# Shaping a minibinder against a winged helix-turn-helix protein

The target is a winged helix-turn-helix domain-containing protein from Guyparkeria, or possibly one domain of it: MQGPETRRQHSTAQAQGRSAEAQRARVLAHLRQHHRLTTIEARERLNVLHPAGRVFELRARGHRIETLWRTERDAAGNPHHVAEYVLMPGVAEVSQ

The starting binder has 91 residues: DKILDELAKVMDSAWIEVINFIKEVAFEKNVDKKILKEGKKILKKKKKKELKKYKGKDKKKAKKIFKAYAKVHMNELDVSLDYLIEKAKAQ

Folding the sequences together gives this model.
């Protein structure tokens, strides 16, 4: 028997892709490390073009993410009103 | 949740379509209302097509999720409009 049920995928390129799953992973990883993420940061640093949609999906999956409003500059220095997302601890993970 | 996952793909497709529209009109004057109108039109078409896939309780659930997601989608488009236009001009 030489055809085992292997669906080997080269996931490294997919992890860098634009799939919703990959984008949610990048957003969540950033929030776990830095606690906050603005929409401009998500677009420019994480290559997440629709951050509010990813946050909506993360909330539906049980993550406690609050939205704050602020002004932030884009890479060209222009100010914009943006959402800032803040990860609240304790969802799905038992601390201590 | 399979329904949420399918709708996420639909909403991503809608986002790409409105971004492409912004690229088409980025150098026109006074395009804000035109872009918001196109975004709503794209979502209306996606809603009609996608909800046909569901019956009964699943359709009720899909409709509720789509409505909530569409509000998030349009709010992000509205708030980000100047940024998205500037980005399209630079690309």

The site spans a helical face of the target, including Arg43, Arg54, Phe56 and Glu57, a loop bearing Leu49 and His50, and strands carrying Trp69, Asp74 and His80. The binder meets it with helices 1 and 3. No experiment stands behind the structures or binding outcomes here; all are predictions.

Each trial makes a few swaps in the parent, meaning the best design so far. Swaps always refer to the binder.

## Helix 3 along the site

Does G39A/D58K/V79M push the predicted affinity up or down? Neither direction, it seems. Binder positions 39, in helix 2, and 58, in helix 3, make no steady target contact before or after. Further along helix 3, Met79 keeps valine's contact with the target's Trp69 and also reaches its His81, without evident benefit. The starting design remains the parent.

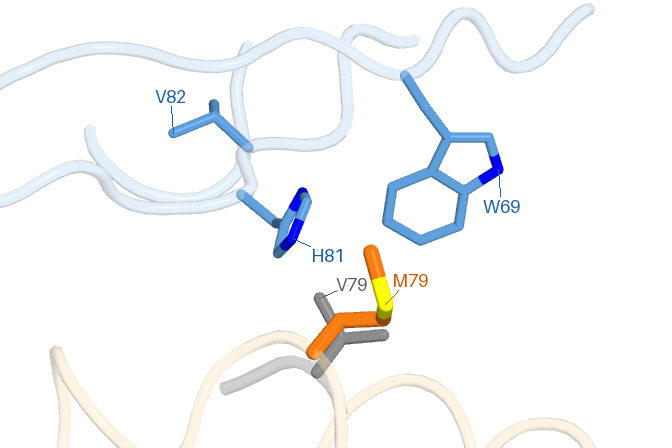
V79M beside target Trp69, His81 and Val82, with the old side chain gray, the new one orange and target residues blue. Here and below, any dashes link polar atoms that lie close in one sampled model; the text goes by what most predictions agree on, which may be fewer bonds.

What is the impact of E76N/E86P? Predicted binding strength decreases, and the parent stays. The binder's Glu76 forms a salt bridge with target Arg43 and hydrogen bonds to His50 and the Ala52 backbone. Shorter, neutral asparagine keeps only a hydrogen bond to Arg43 and packing against Ala52. Pro86 gives up a hydrogen bond to target Asn78 and may strain helix 3, so either swap could contribute.

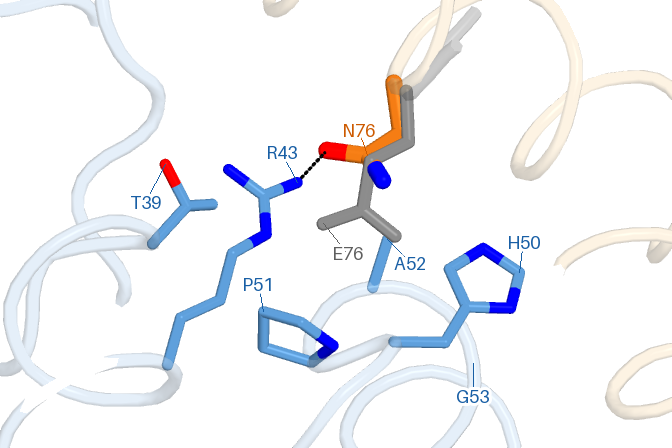
E76N among target Arg43, His50 and Ala52.

Could Y69M/D82S cost the binder some of its grip? No, the modelled grip stays much as before, and neither swap is kept. The binder's Tyr69 lies against target Gly53, Phe56 and Glu57, hydrogen bonding to Arg54, Glu57 and the Gly53 backbone. Methionine retains only the Phe56 contact, while Ser82 gains a hydrogen bond to target His80. Either the changes offset each other or the tyrosine matters less than its contacts suggest.

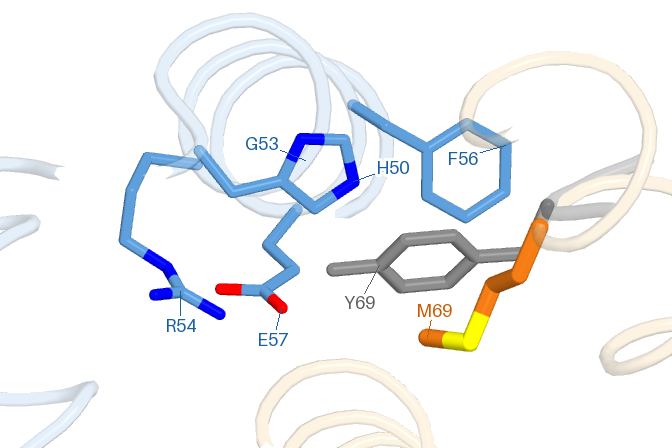
Y69M beside target Gly53, Arg54, Phe56 and Glu57.

Is H73F/E86D a help, a hindrance, or neither for binding? A help, by prediction, and both swaps enter the parent. The binder's His73 only grazes target His50, whereas Phe73 settles against it, plausibly offering a better nonpolar surface. Asp86 loses the hydrogen bond to target Asn78 and still sits near the like-charged Asp74. The contacts point to Phe73, though it is not tested alone.

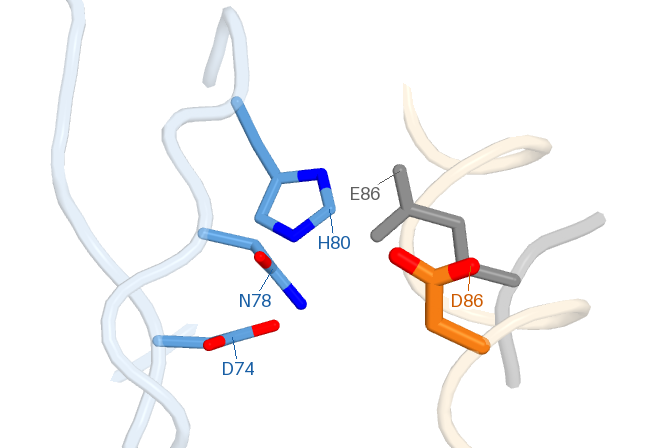
E86D near target Asp74, Asn78 and His80.

Does I65N/Y69F/Y83R raise, lower, or preserve binding? It lowers predicted binding sharply, leaving no reliable placement of the binder, and is dropped. In the parent, Ile65 brushes target Phe56, Tyr69 donates and accepts hydrogen bonds nearby, and Tyr83 rests on target Ile40, Arg43, Asp74 and His80. Arginine at 83 would replace that ring with a positive charge beside Arg43, a possible cause among three simultaneous changes.

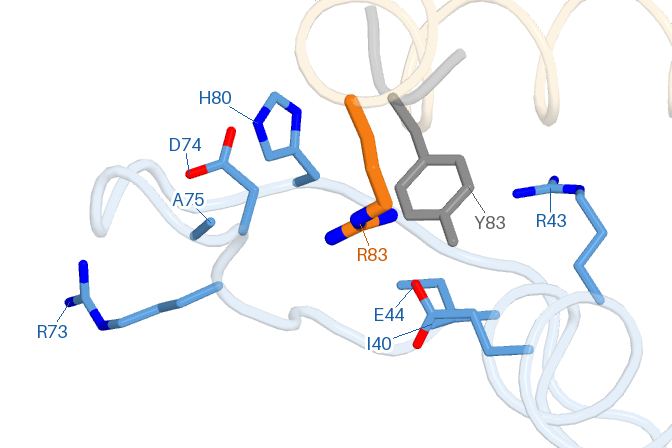
Y83R with target Ile40, Arg43, Glu44 and Asp74.

## Around the target's arginines

Does A8R/Y69H move the affinity up or down? Down, in the model, so the parent stands. Ala8, in binder helix 1, fits against target Glu57. Arginine there also reaches Ala20 and Arg54, but brings its charge close to the target's Arg24 and Arg54, which probably repel it. His69 still touches target Gly53 and Phe56 without tyrosine's hydrogen bonds, and the binder's Leu4 loses contact with Glu57.

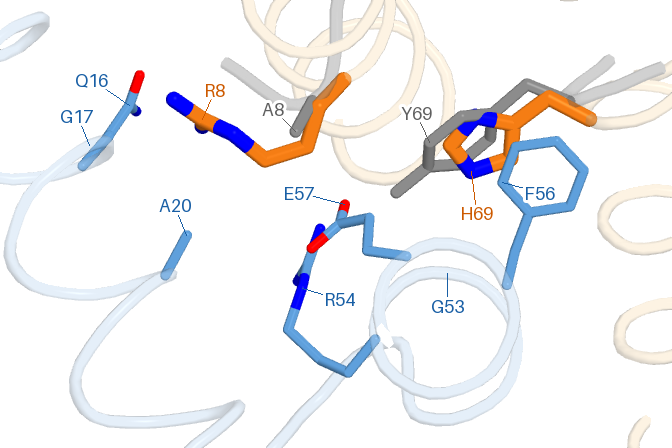
Y69H and A8R near target Ala20, Arg54, Phe56 and Glu57.

How does D12P/I16Y/Y69R affect binding strength? Computed strength decreases greatly, and the trial is set aside. Proline removes the salt bridge from binder Asp12 to target Arg54 and may distort helix 1. Tyr16 merely skims target Arg18, where isoleucine had no steady contact. Arg69 pairs with target Glu57 but crowds the positive Arg54. The binder shifts, and its Leu4 leaves target Phe56 and Glu57.

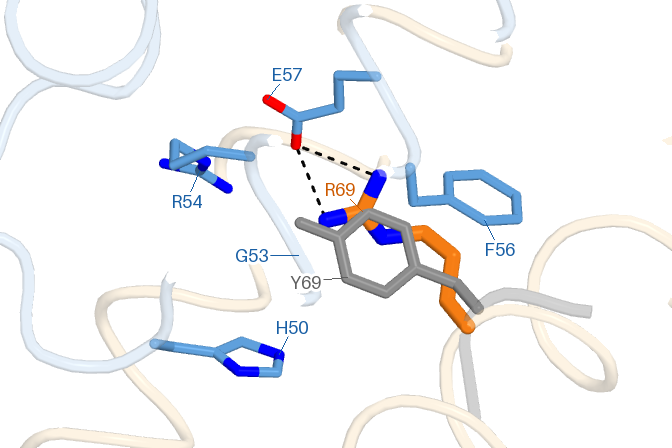
Y69R beside target Arg54, Phe56 and Glu57.

Could E76R/D82S weaken the binder's hold? Yes, the predicted grip loosens drastically, and no dependable pose emerges. Ser82, near target His80, already appeared in a trial that changed little, so suspicion falls on binder position 76. Arginine there would put a positive charge where glutamate pairs with target Arg43. The parent is unchanged.

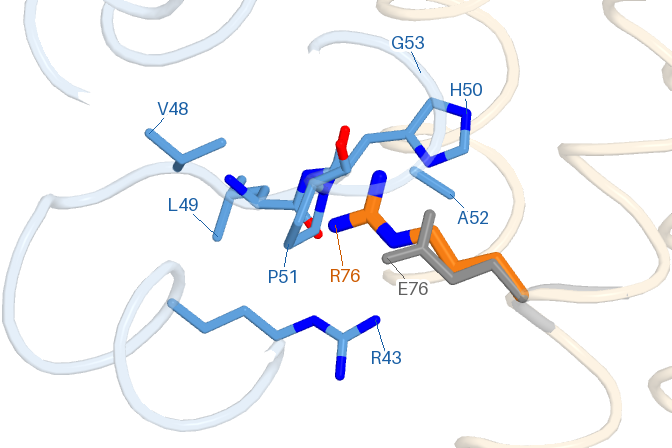
E76R laid onto the parent's pose, near target Arg43, His50 and Ala52.

What is the verdict on K9D/D12E: help, hindrance, or neither? A predicted help, and both swaps carry forward. In helix 1, Glu12 keeps aspartate's salt bridge to target Arg54 and, being longer, adds a hydrogen bond to Gln23. Asp9 only brushes target Ala20, where lysine had no steady contact, but its negative charge may suit this arginine-rich face. Their shares cannot be separated.

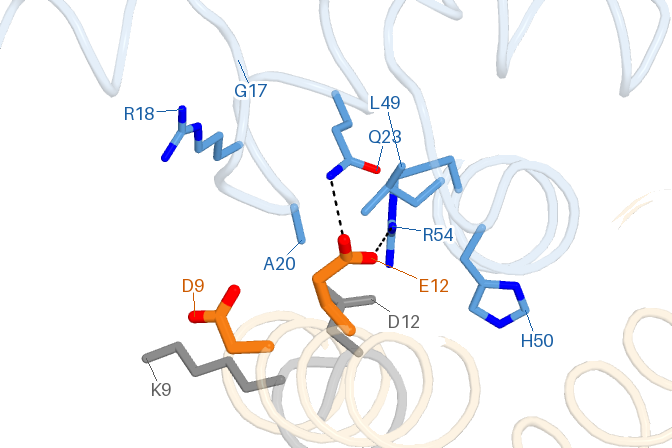
D12E and K9D near target Ala20, Gln23 and Arg54.

Does E12A/F73L raise binding, lower it, or preserve it? It lowers modelled binding steeply, and the parent holds. The binder's Ala12 can make neither the salt bridge to target Arg54 nor the hydrogen bond to Gln23. Leu73 still lies against target His50, as phenylalanine does. The lost polar contacts are the more visible explanation, though removing the ring may also count.

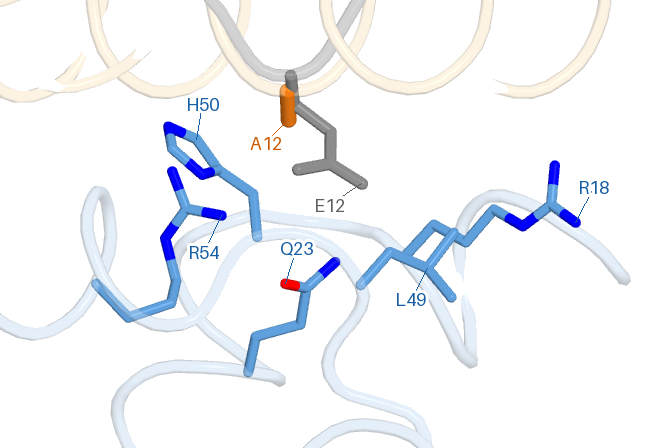
E12A beside target Gln23 and Arg54.

## The target's Phe56 patch and strands

Does Y69F/D86Y send the affinity up or down? Down, as computed, and neither swap is retained. The binder's Phe69 keeps the packing on target Gly53, Phe56 and Glu57 but has no hydroxyl for hydrogen bonding. Tyr86 trades the charge repulsion with target Asp74 for packing on Asp74 and Ala76, while binder Tyr83 loses its packing against target Glu44. These mixed changes do not single out a cause.

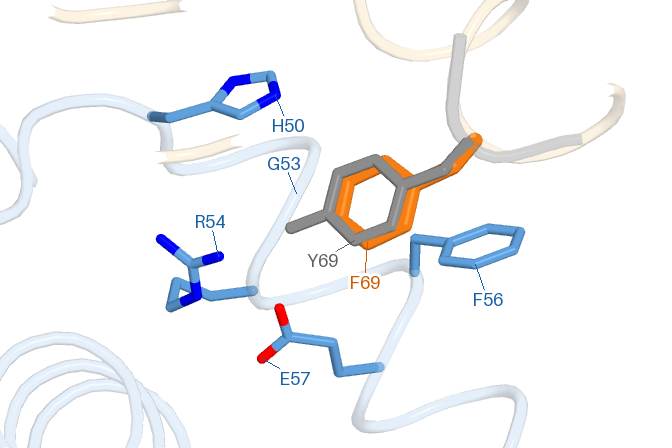
Y69F against target Gly53, Phe56 and Glu57.

What does Y69A/V79Y/Y83F do to binding strength? Predicted strength increases, and all three swaps join the parent. The binder's Tyr79 extends beyond valine's contact with target Trp69 to Thr39 and Ala83, and hydrogen bonds to Tyr85. Phe83 gives up the hydrogen bond to target Glu44 but stays against Ile40, Arg43, Asp74 and His80. Ala69 touches only target Phe56.

Broader coverage of the strands plausibly drives the gain, although no swap is isolated. Tyrosine's hydrogen bonds at binder position 69 are evidently dispensable in this setting.

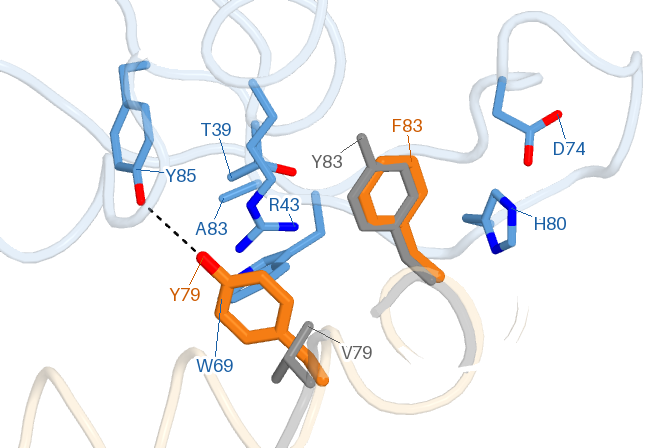
Y83F and V79Y among target Thr39, Arg43, Trp69, His80 and Tyr85.

Could A8L/F83H cost the binder some grip? Yes, the modelled grip loosens, so the parent stays. Leu8 reaches target Phe56 as well as Glu57, but loses alanine's backbone hydrogen bond to Arg54. The binder's Asp5 also loses a salt bridge to target Arg24 and ends up near the like-charged Glu57. His83 keeps phenylalanine's packing and adds hydrogen bonds to target Arg43, Glu44 and His80. Crowding at helix 1 may outweigh those bonds, or they may not repay the burial of a polar ring.

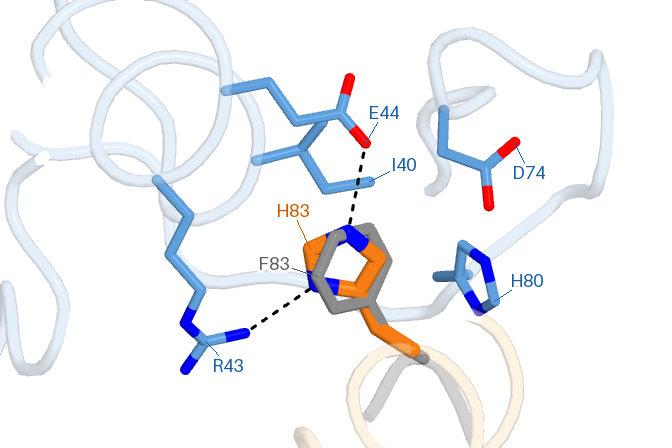
F83H among target Ile40, Arg43, Glu44 and His80.

## Beside the target's His50 loop

Would E12D/V72A help binding, hinder it, or do neither? It is a predicted hindrance and is not kept. The binder's Asp12 retains both of glutamate's links, to target Gln23 and Arg54. In helix 3, Val72 sits against target Ala52 and Phe56, whereas alanine scarcely reaches Ala52. Lost hydrophobic packing is therefore the likelier cause.

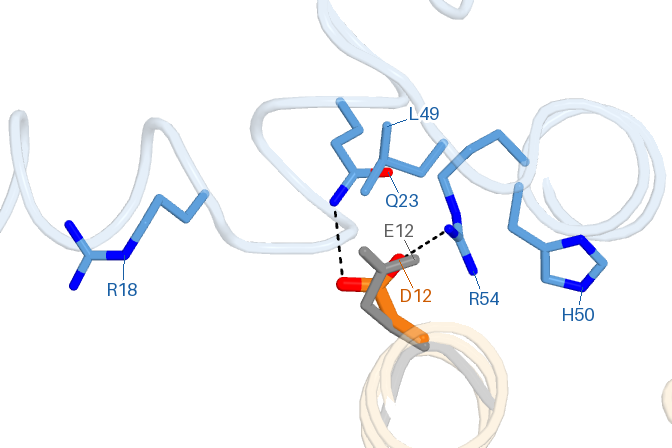
E12D beside target Gln23 and Arg54.

Is binding raised, lowered, or preserved by M11A/E76T? Lowered by a wide margin in the prediction, leaving the parent in place. Met11, in helix 1, only grazes target His50, so alanine gives up little direct contact. Thr76 still touches target His50 and Ala52 but loses the hydrogen bonds to them and the salt bridge to Arg43. The binder's Phe83 also parts from Arg43, suggesting that Glu76 helps organize its surroundings.

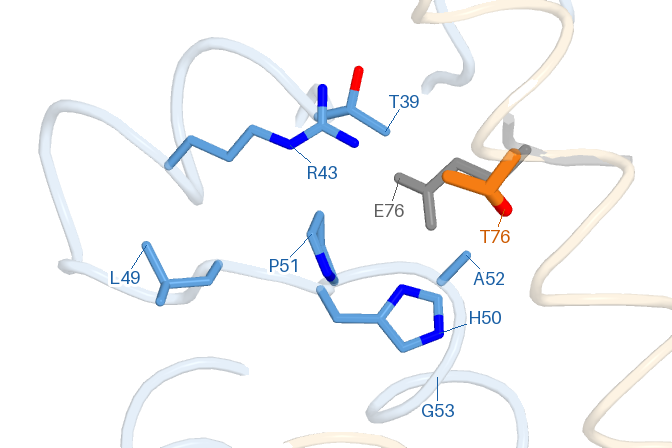
E76T near target Arg43, His50 and Ala52.

Which way does M11L/E76I/Y79D push the affinity? Far down, according to the model, which cannot place the binder with confidence. Leu11 alters a marginal contact with target His50. Ile76 removes the carboxylate that pairs with target Arg43, and Asp79 puts a small charged group where tyrosine covers target Trp69 and Ala83. Either of those losses could be serious, and none of the swaps is kept.

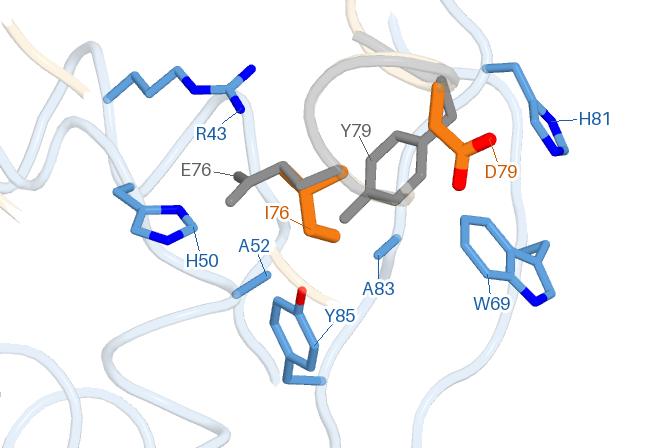
E76I and Y79D laid onto the parent's pose, near target Arg43, His50, Trp69 and Tyr85.

## The whole interface

The best design carries K9D/D12E/Y69A/H73F/V79Y/Y83F/E86D. It is predicted to bind far better than the start, with a confidently modelled interface.

Its sequence is: DKILDELADVMESAWIEVINFIKEVAFEKNVDKKILKEGKKILKKKKKKELKKYKGKDKKKAKKIFKAAAKVFMNELDYSLDFLIDKAKAQ

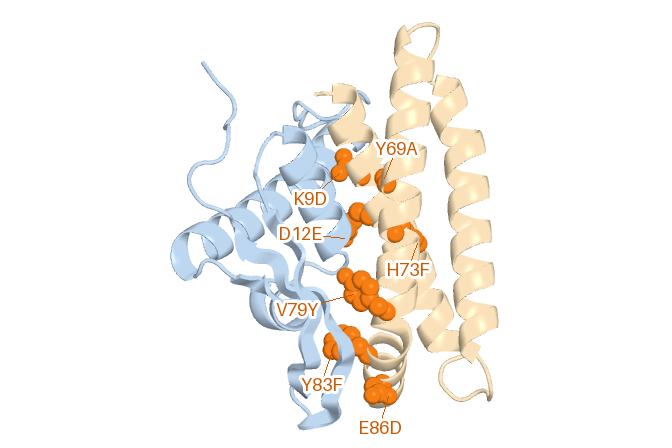
The final complex, with the target pale blue, the binder pale orange and side chains that differ from the start as orange spheres.

The predictions favor acidic side chains facing the target's arginines. Every trial replacing binder Glu76, which links target Arg43, His50 and Ala52, fares worse, although each includes other swaps. Binder position 12 also favors an acid, with glutamate in the best design, to meet target Arg54 and Gln23. The binder's Asp5 pairs with target Arg24 and Arg61, though it is never varied.

Around these charges, the predictions favor nonpolar and aromatic packing: binder Val72 against target Ala52 and Phe56, Phe73 and the unvaried Trp15 against His50, Tyr79 across Trp69, and Phe83 between Ile40 and His80. Alanine suits binder position 8 and suffices at 69 alongside Tyr79 and Phe83.

They disfavor arginine at binder positions 8, 69, 76 and 83, all near positive target residues, as well as bulk at 8, proline in the contacting helices, and trimming positions 12 or 72 to alanine.